Reading antibody variants against the phosphatase YwlE

The target is YwlE, a bacterial low molecular weight protein-tyrosine-phosphatase. Its sequence is: MNFLFICSKNQWRSPTAERIFGSHIGIHTRSAGTSRNARHSVNHADIEWADLIFVMEHKHKKHLAQYFGNLLSTKTVIVLDISDDYGYMDDELIEILTLSVSPYLPSLEPTT

The binder is an antibody Fv with heavy (HC) and light (LC) chains, each numbered sequentially. It starts as: VH: EVTLKESGPALVKPTQTLTLTCTFSGFPFDKYVEAVGWIRQPPGKALEWLANIYAKDRKYYNPSLKNRLTISKDTSKNQVVLTMTNMDPVDTATYYCARKLAIEGMVWGQGTMVTVSS VL: DIQMTQSPSSLSASVGDRVTITCLASEDVKILLAWYQQKPGKAPKLLIYAISRLQSGVPSRFSGSGSGTDYTLTISSLQPEDFATYYCQQHRRGQWTFGGGTKVEIK

The predicted pose of the binder on its target:
């Protein structure tokens, strides 16, 4: 399963998510930003590649809809509601990401 | 199976330093969001968090007790150690060790009763 | 330093009653809010994490809600095994702050 994580600059929130979920069995991760100044600006190839798209804020979902409309209409976009208050690999950021994304991770054993 | 067991003195005199050891098993203690910490409960009273330490060695202390507490880990022995200085009779409580992983809530030890008395 | 104010400190209820327990945080705790049940002589047991998610094995009569600073645990129809003390807990900034507890007693 291909998870794409989106924030504005691709500096802190989305690279943290990419790293912490990238080692999960059955998951491949990418991260990108909505800003033209981002470390990696999100493109059509990223959207096509993704099975699930996780955005940090509602404004990121709106940006993707504006720039990738038709392609995005076939994709599931999940808004995590994680504000721009965290540095890379911040303990609280990791905990919030883990809690917010874990429901979408495949399990080796049934869980509820 | 995750287990945690608290060990230390049952009786401490006022002004002495309490040292408690949490010995754990069933997890390698190596995950980013994995922490082991200490919570106490005076008889008939509320739970009070004391301190915790993450597998990546970040430490957090209850601000009201910060100057009395030190938490550390010894990964070679699967242990987390709490020291609390200047013990007083009001510190009489059951002391719990607990492990927290971000996806799951805490797994608690059985607790150890510490009485502070002359 | 986030403070948690839990109310009521105790309540009396009958089997079948709807029970509501509240926690007020001194600041936004994001989704880092949990609820625990504790019976006499035992360690606390997790009921709810991330505000509203039931821990595995917890009956659906338990529910959590809230946002920002105001959080609620609800037991929709109290059962005999639910007479216990309940705690909220926040864990922002690595701090594991508990509320003062709510003792639910048989009426």
């Amino acid at each position: 399963m291909n998870f794409l994580f989106i924030c504005s600059k691709n500096q802190w929130r989305s690279p943290t998510a990419e790293r912490i979920f990238g080692s999960h069995i059955g998951i491949h991760t990418r991260s990108a930003g909505t800003s033209r100044n981002a470390r990696h600006s999100v493109n059509h190839a990223d959207i096509e590649w993704a099975d699930l798209i996780f955005v940090m804020e509602h404004k990121h979902k709106k940006h993707l809809a504006q720039y990738f409309g038709n392609l995005l209409s076939t994709k599931t976009v999940i808004v995590l509601d994680i504000s721009d208050d965290y540095g890379y690999m911040d303990d609280e950021l990791i905990e919030i990401l883990t809690l917010s994304v874990s429901p979408y991770l495949p399990s080796l054993e049934p869980t509820t | 199976e995750v287990t945690l067991k608290e060990s230390g003195p049952a009786l401490v005199k006022p002004t002495q330093t309490l040292t408690l050891t949490c010995t754990f098993s069933g997890f390698p203690f190596d995950k980013y969001v994995e922490a082991v910490g200490w919570i106490r409960q005076p008889p008939g009273k509320a739970l009070e968090w004391l301190a915790n330490i993450y597998a990546k060695d970040r430490k957090y202390y209850n601000p009201s007790l910060k100057n009395r507490l030190t938490i550390s880990k010894d990964t070679s022995k699967n242990q987390v150690v709490l020291t609390m200085t200047n013990m007083d009779p009001v510190d009489t409580a059951t002391y719990y060790c607990a492990r927290k992983l971000a996806i799951e809530g805490m797994v608690w030890g059985q607790g150890t009763m510490v009485t502070v008395s002359s | 330093d986030i403070q948690m104010t839990q109310s009521p400190s105790s309540l009396s209820a009958s089997v079948g009653d709807r029970v509501t327990i509240t926690c007020l945080a001194s600041e936004d705790v994001k989704i880092l809010l949990a609820w625990y049940q504790q019976k006499p002589g035992k360690a606390p047991k997790l009921l709810i994490y991330a505000i509203s998610r039931l821990q595995s094995g917890v009956p659906s009569r338990f529910s959590g809600s809230g946002s920002g600073t105001d959080y609620t645990l609800t037991i929709s129809s109290l059962q005999p095994e639910d007479f216990a003390t309940y705690y909220c807990q926040q864990h922002r900034r690595g701090q594991w702050t508990f509320g003062g507890g709510t003792k639910v007693e048989i009426k």

The site is mostly helical. Target Asp91, Glu92 and Glu95 form an acidic patch beside the nonpolar Ile94, Ile96 and Leu99. Binder residues always carry HC or LC; all others belong to the target. Every structure, gain and loss described here is computed, not measured. Each mutant is built on and compared with the working design, the best so far.

HC Tyr32 rests against Ile20, Met89 and Ile94, and LC Arg53 hydrogen-bonds to the Leu99 backbone. What verdict would you give HC Tyr32 to Ala with LC Arg53 to Trp?

Prediction: Unfavourable; binding goes far down. No reliable pose emerges. Losing the aromatic packing, the hydrogen bond or both may be responsible.

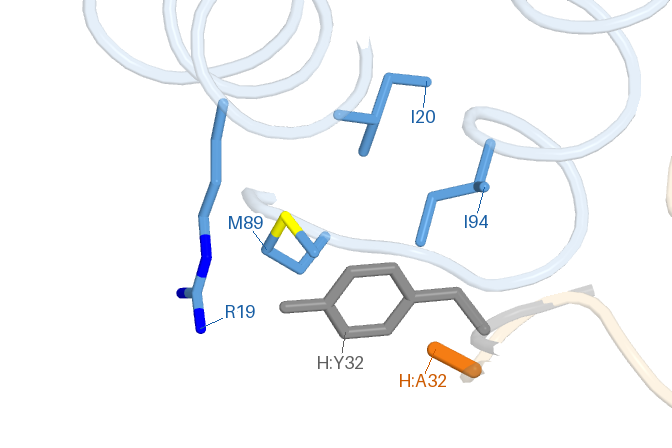
HC Tyr32 to Ala, overlaid on the earlier pose near Ile20, Met89 and Ile94, with the old side chain gray, the new orange and target residues blue. Throughout, dashed lines are the polar contacts of just the one model drawn; a bond that most other predictions lack is treated as absent in the text.

LC Arg93 hydrogen-bonds to Glu92 through its own backbone. What does LC Arg93 to His do to binding?

Prediction: It greatly weakens binding, leaving the pose uncertain. Histidine has the same backbone, so that contact does not explain the loss. Positive charge near the acidic patch may matter.

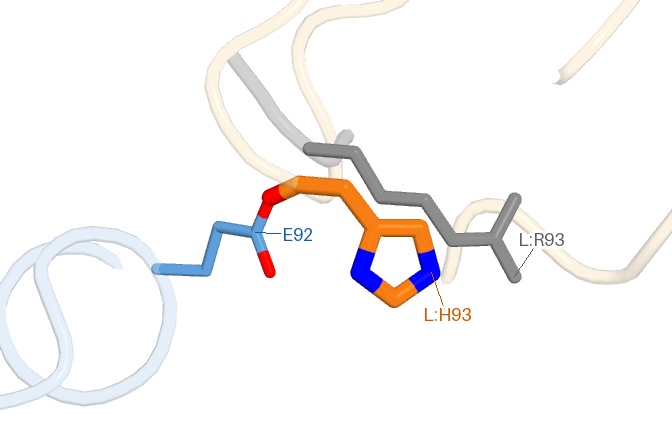
LC Arg93 to His beside Glu92.

HC Tyr60 hydrogen-bonds to Asp91, as LC Arg53 does to the Leu99 backbone. What happens to affinity with HC Tyr60 to His and LC Arg53 to Phe?

Prediction: Affinity falls steeply, and the binder cannot be placed reliably. Histidine may not reach Asp91, and phenylalanine's side chain cannot donate a hydrogen bond.

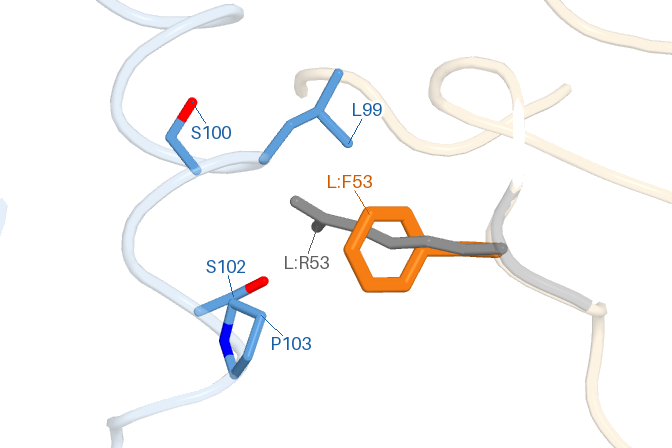
LC Arg53 to Phe, overlaid on the earlier pose near Leu99 and Ser102.

The framework residue LC Tyr49 leans on Leu99, whose backbone LC Arg53 holds. Should LC Tyr49 to Ala with LC Arg53 to His be considered a gain-of-binding mutant?

Prediction: No, it loses binding heavily. Neither new residue keeps a stable contact, and HC Val33 loses its packing against Glu95. The shorter side chains probably leave Leu99 uncovered.

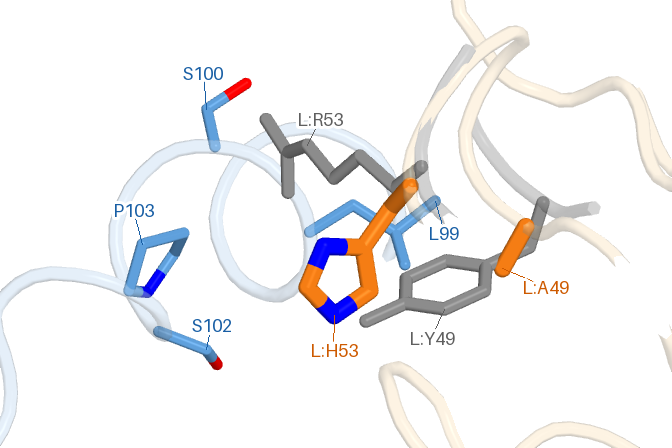
LC Tyr49 to Ala and LC Arg53 to His near Leu99 and Ser102.

LC Leu32 nestles among Glu92, Glu95 and Ile96, while LC His91 hydrogen-bonds to Glu95. How would you judge LC Leu32 to Ser with LC His91 to Asn?

Prediction: Unfavourable; binding drops sharply, with no dependable pose. Two smaller residues may leave a gap at the centre of the interface.

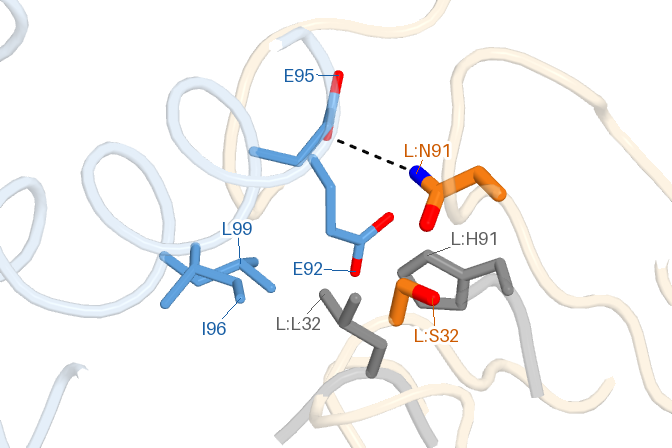
LC Leu32 to Ser and LC His91 to Asn near Glu92, Glu95 and Ile96.

What does LC Leu32 to His do alone, in that same spot among Glu92, Glu95 and Ile96?

Prediction: It weakens binding severely, and the pose is unresolved. Despite its acidic neighbours, this position seems to need leucine's nonpolar, branched shape.

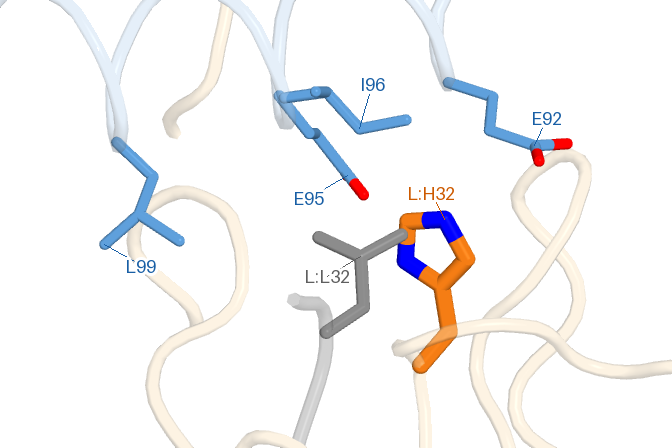
LC Leu32 to His near Glu92, Glu95 and Ile96.

LC Ile31 touches Ile96 and Leu99, and LC Arg92 lies against Glu92 in a salt bridge. What happens to affinity with LC Ile31 to Pro and LC Arg92 to Lys?

Prediction: Affinity falls a long way, with no trustworthy pose. Proline may distort CDR-L1, while lysine keeps the charge but lacks arginine's broad hydrogen-bonding tip.

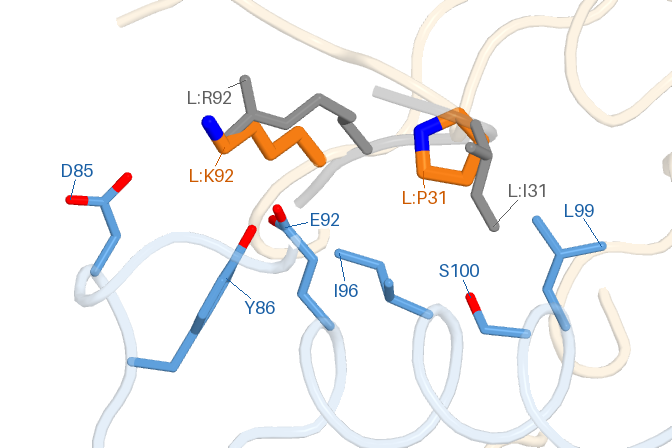
LC Ile31 to Pro and LC Arg92 to Lys near Glu92, Ile96 and Leu99.

HC Ile103, in CDR-H3, sits against Thr98 and Ser102, and LC Arg92 pairs with Glu92. Is HC Ile103 to Arg with LC Arg92 to Asn a gain?

Prediction: No, it loses much of its binding, and its placement is unclear. Asparagine cannot form a salt bridge, and arginine may fit poorly on an uncharged surface.

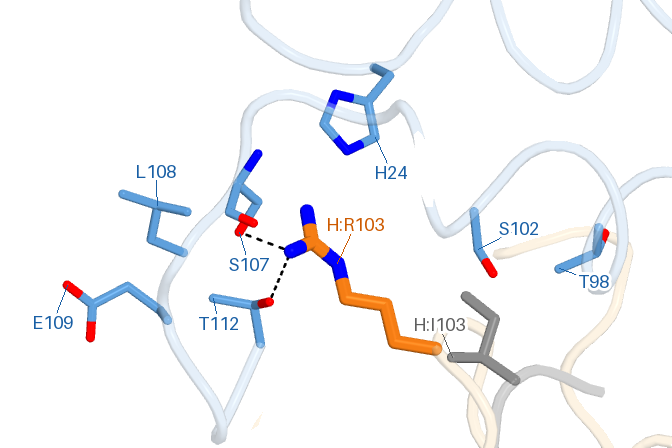
HC Ile103 to Arg near Thr98 and Ser102.

HC Tyr54, in CDR-H2, only grazes Glu95, and the LC Arg93 backbone bonds to Glu92. What is your verdict on HC Tyr54 to Glu with LC Arg93 to Lys?

Prediction: Unfavourable; binding goes far down, without a settled pose. The acidic patch plausibly repels glutamate, though the lysine may also contribute.

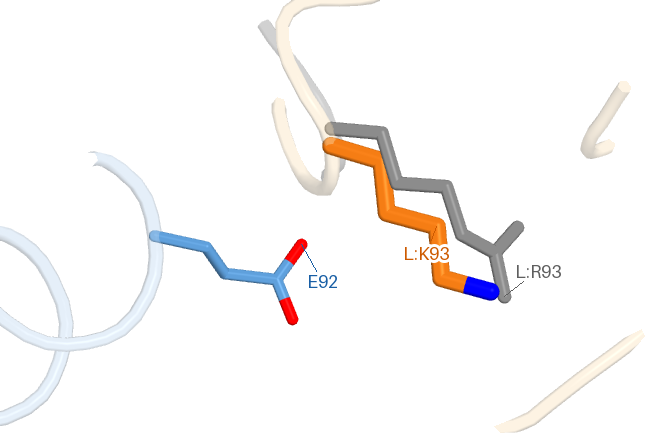
LC Arg93 to Lys, overlaid on the earlier pose beside Glu92.

HC Val33, in CDR-H1, contacts Ile94 and Glu95, and HC Tyr54 brushes Glu95. What do HC Val33 to Ala and HC Tyr54 to Arg do to binding?

Prediction: They strengthen binding, and both enter the working design. HC Arg54 packs against Asp91 and Glu95 and forms a salt bridge with Glu95. HC Ala33 only skims Ile94 and Thr98, while LC Ala50 gains contact with Leu99. The new charge pair probably helps, and alanine may make room for it, but neither swap is tested alone.

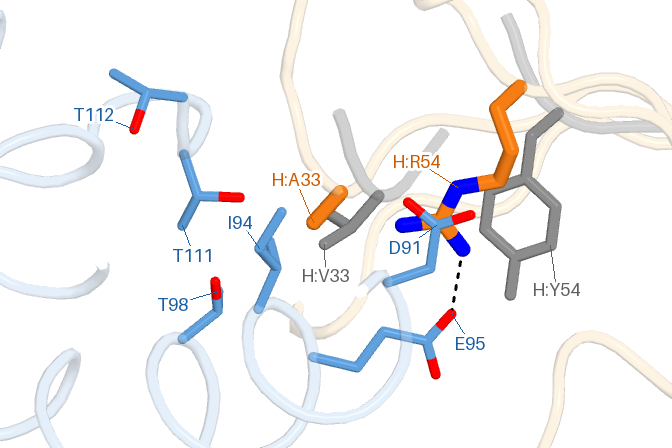
HC Val33 to Ala and HC Tyr54 to Arg near Asp91, Ile94 and Glu95.

HC Ala102 and HC Ile103 both lie on Thr98 and Leu99, and the isoleucine also reaches Ser102. What happens to affinity with HC Ala102 to Val and HC Ile103 to Met?

Prediction: Affinity rises, and both swaps are kept. HC Val102 adds contact with Glu95, HC Met103 retains the isoleucine's partners, and HC Ala33 settles against Ile94. Together the swaps seem to fill the space along the helix better.

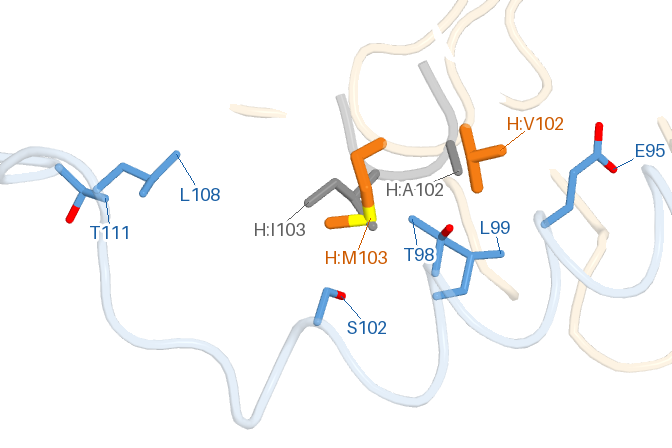
HC Ala102 to Val and HC Ile103 to Met near Glu95, Thr98, Leu99 and Ser102.

HC Arg58 presses on Asp91 in a salt bridge, and LC Arg53 still bonds to the Leu99 backbone. Should HC Arg58 to Tyr with LC Arg53 to Asp count as a gain?

Prediction: No, it loses binding by a wide margin. Neither replacement stays in contact with the target. Removing two positive charges and adding a negative one likely suits this acidic site poorly.

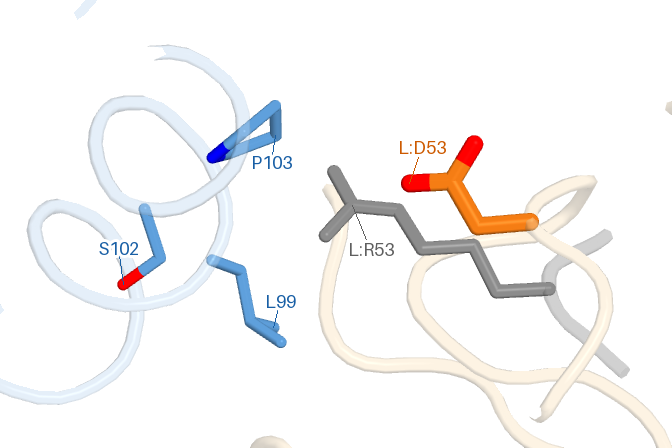
LC Arg53 to Asp near Leu99, Ser102 and Pro103.

HC Lys100 forms a salt bridge with Glu95 in the starting design but has no stable contact in the working design. What verdict would you give HC Lys100 to His?

Prediction: Favourable; binding goes up, and the swap is carried forward. HC His100 lightly touches Glu95, and HC Ala33 gains packing against Asp91. These small changes explain little. Perhaps, with HC Arg54 now pairing with Glu95, a compact ring fits better than an unpaired lysine.

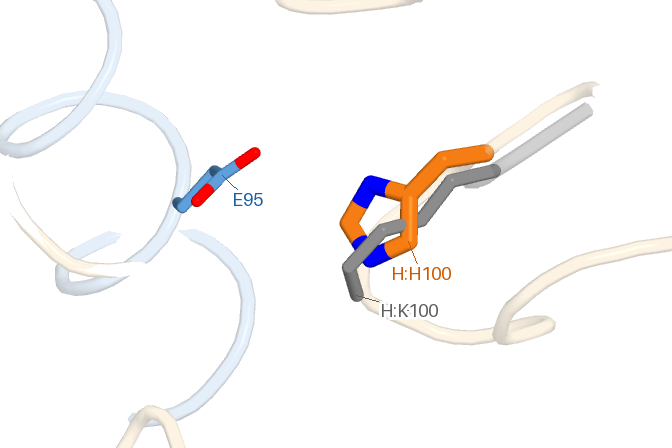
HC Lys100 to His beside Glu95.

HC Ala33 now rests on Asp91 and Ile94. What does HC Ala33 to Tyr do to binding?

Prediction: It weakens binding, so alanine stays. Tyrosine touches Ile94 and Thr98 but gives up Asp91, and HC Met103 loses Leu99. The large ring probably nudges the interface out of place.

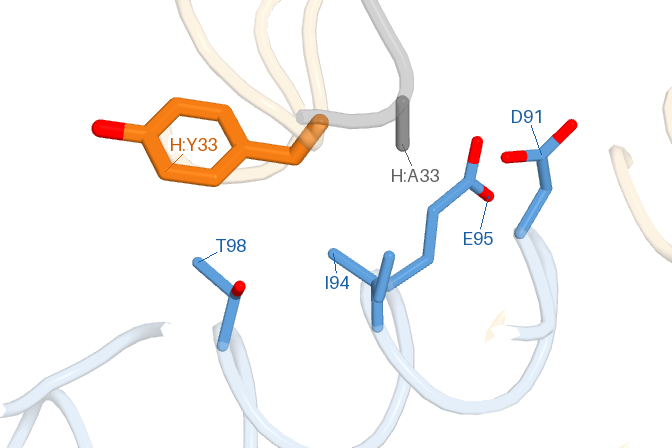
HC Ala33 to Tyr near Asp91, Ile94 and Thr98.

HC Val102 fits against Glu95, Thr98 and Leu99. What happens to affinity when HC Val102 to Lys is introduced?

Prediction: Affinity falls sharply. Lysine keeps only Thr98. Although LC Ile31 regains Ile96, HC Tyr32 loses Ile94 and HC Ala33 loses both partners. A long, charged side chain apparently disrupts this snug spot, even beside an acid.

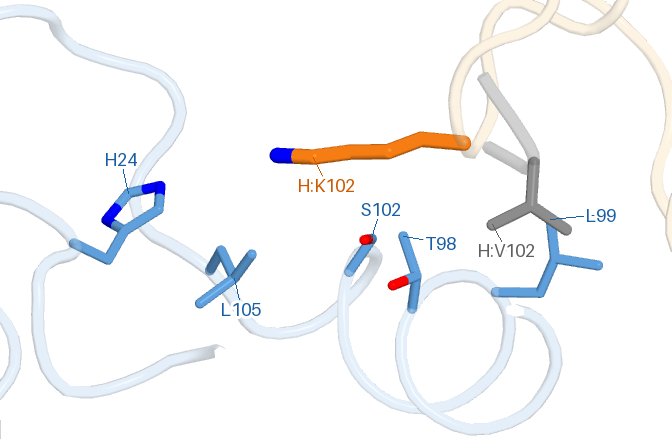
HC Val102 to Lys near Thr98 and Leu99, with the old binder overlaid on the new pose.

HC Val102 covers Glu95, Thr98 and Leu99, and LC Leu32 covers Glu92, Glu95 and Ile96. Is HC Val102 to Ile with LC Leu32 to Tyr a gain-of-binding mutant?

Prediction: No, it loses binding heavily. HC Ile102 keeps valine's partners, while LC Tyr32 gives up Ile96 and bonds to the Glu92 backbone. Elsewhere, HC Ala33 reaches Glu95, HC Arg54 pairs with Asp91 and LC Lys30 bonds to Tyr86. However, HC Met103 loses Thr98, and LC Arg53 loses its hydrogen bonds to Leu99 and Ser102. Earlier swaps of LC Leu32 make tyrosine the likelier cause, though it is not isolated.

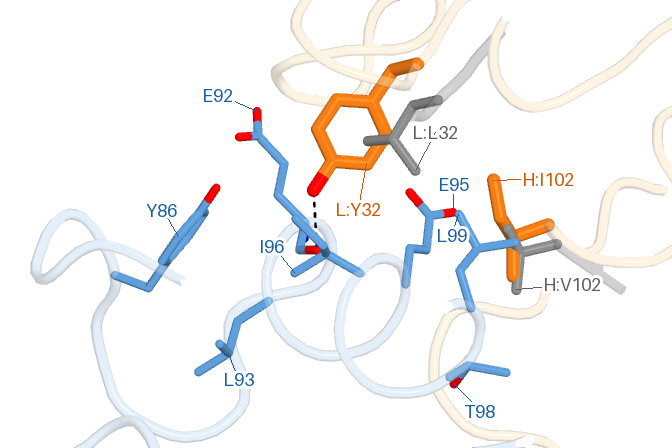
HC Val102 to Ile and LC Leu32 to Tyr near Glu92, Glu95, Ile96 and Leu99.

The best design combines HC Val33 to Ala, HC Tyr54 to Arg, HC Lys100 to His, HC Ala102 to Val and HC Ile103 to Met, and is predicted to bind far better than the start. Its sequence is: VH: EVTLKESGPALVKPTQTLTLTCTFSGFPFDKYAEAVGWIRQPPGKALEWLANIRAKDRKYYNPSLKNRLTISKDTSKNQVVLTMTNMDPVDTATYYCARHLVMEGMVWGQGTMVTVSS VL: DIQMTQSPSSLSASVGDRVTITCLASEDVKILLAWYQQKPGKAPKLLIYAISRLQSGVPSRFSGSGSGTDYTLTISSLQPEDFATYYCQQHRRGQWTFGGGTKVEIK

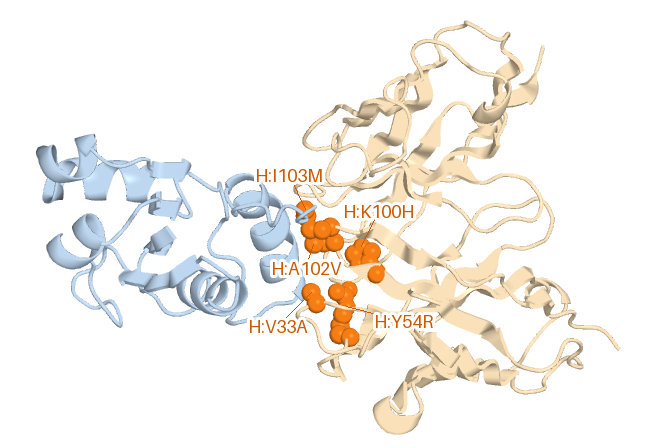
The final complex, with the target pale blue, the binder pale orange and side chains that differ from the start as orange spheres.

The predictions favour meeting the acidic patch with arginines and hydrogen-bond donors: HC Arg58 and HC Tyr60 at Asp91, LC Arg92 and the LC Arg93 backbone at Glu92, and HC Arg54 and LC His91 at Glu95. At the other end of the site, LC Arg53 bonds to the Leu99 backbone and Ser102. Every mutant replacing it fares far worse, though each carries a second swap.

They also favour nonpolar packing, with LC Leu32 against Ile96, HC Val102 and HC Met103 over Thr98 and Leu99, LC Ile31 and LC Tyr49 around Leu99, and HC Tyr32 on Ile20, Met89 and Ile94. In this setting, small HC Ala33 is preferred to tyrosine, and HC His100 to lysine. They argue against adding acids, putting charge into the CDR-H3 packing positions, and replacing LC Leu32 or LC Arg93.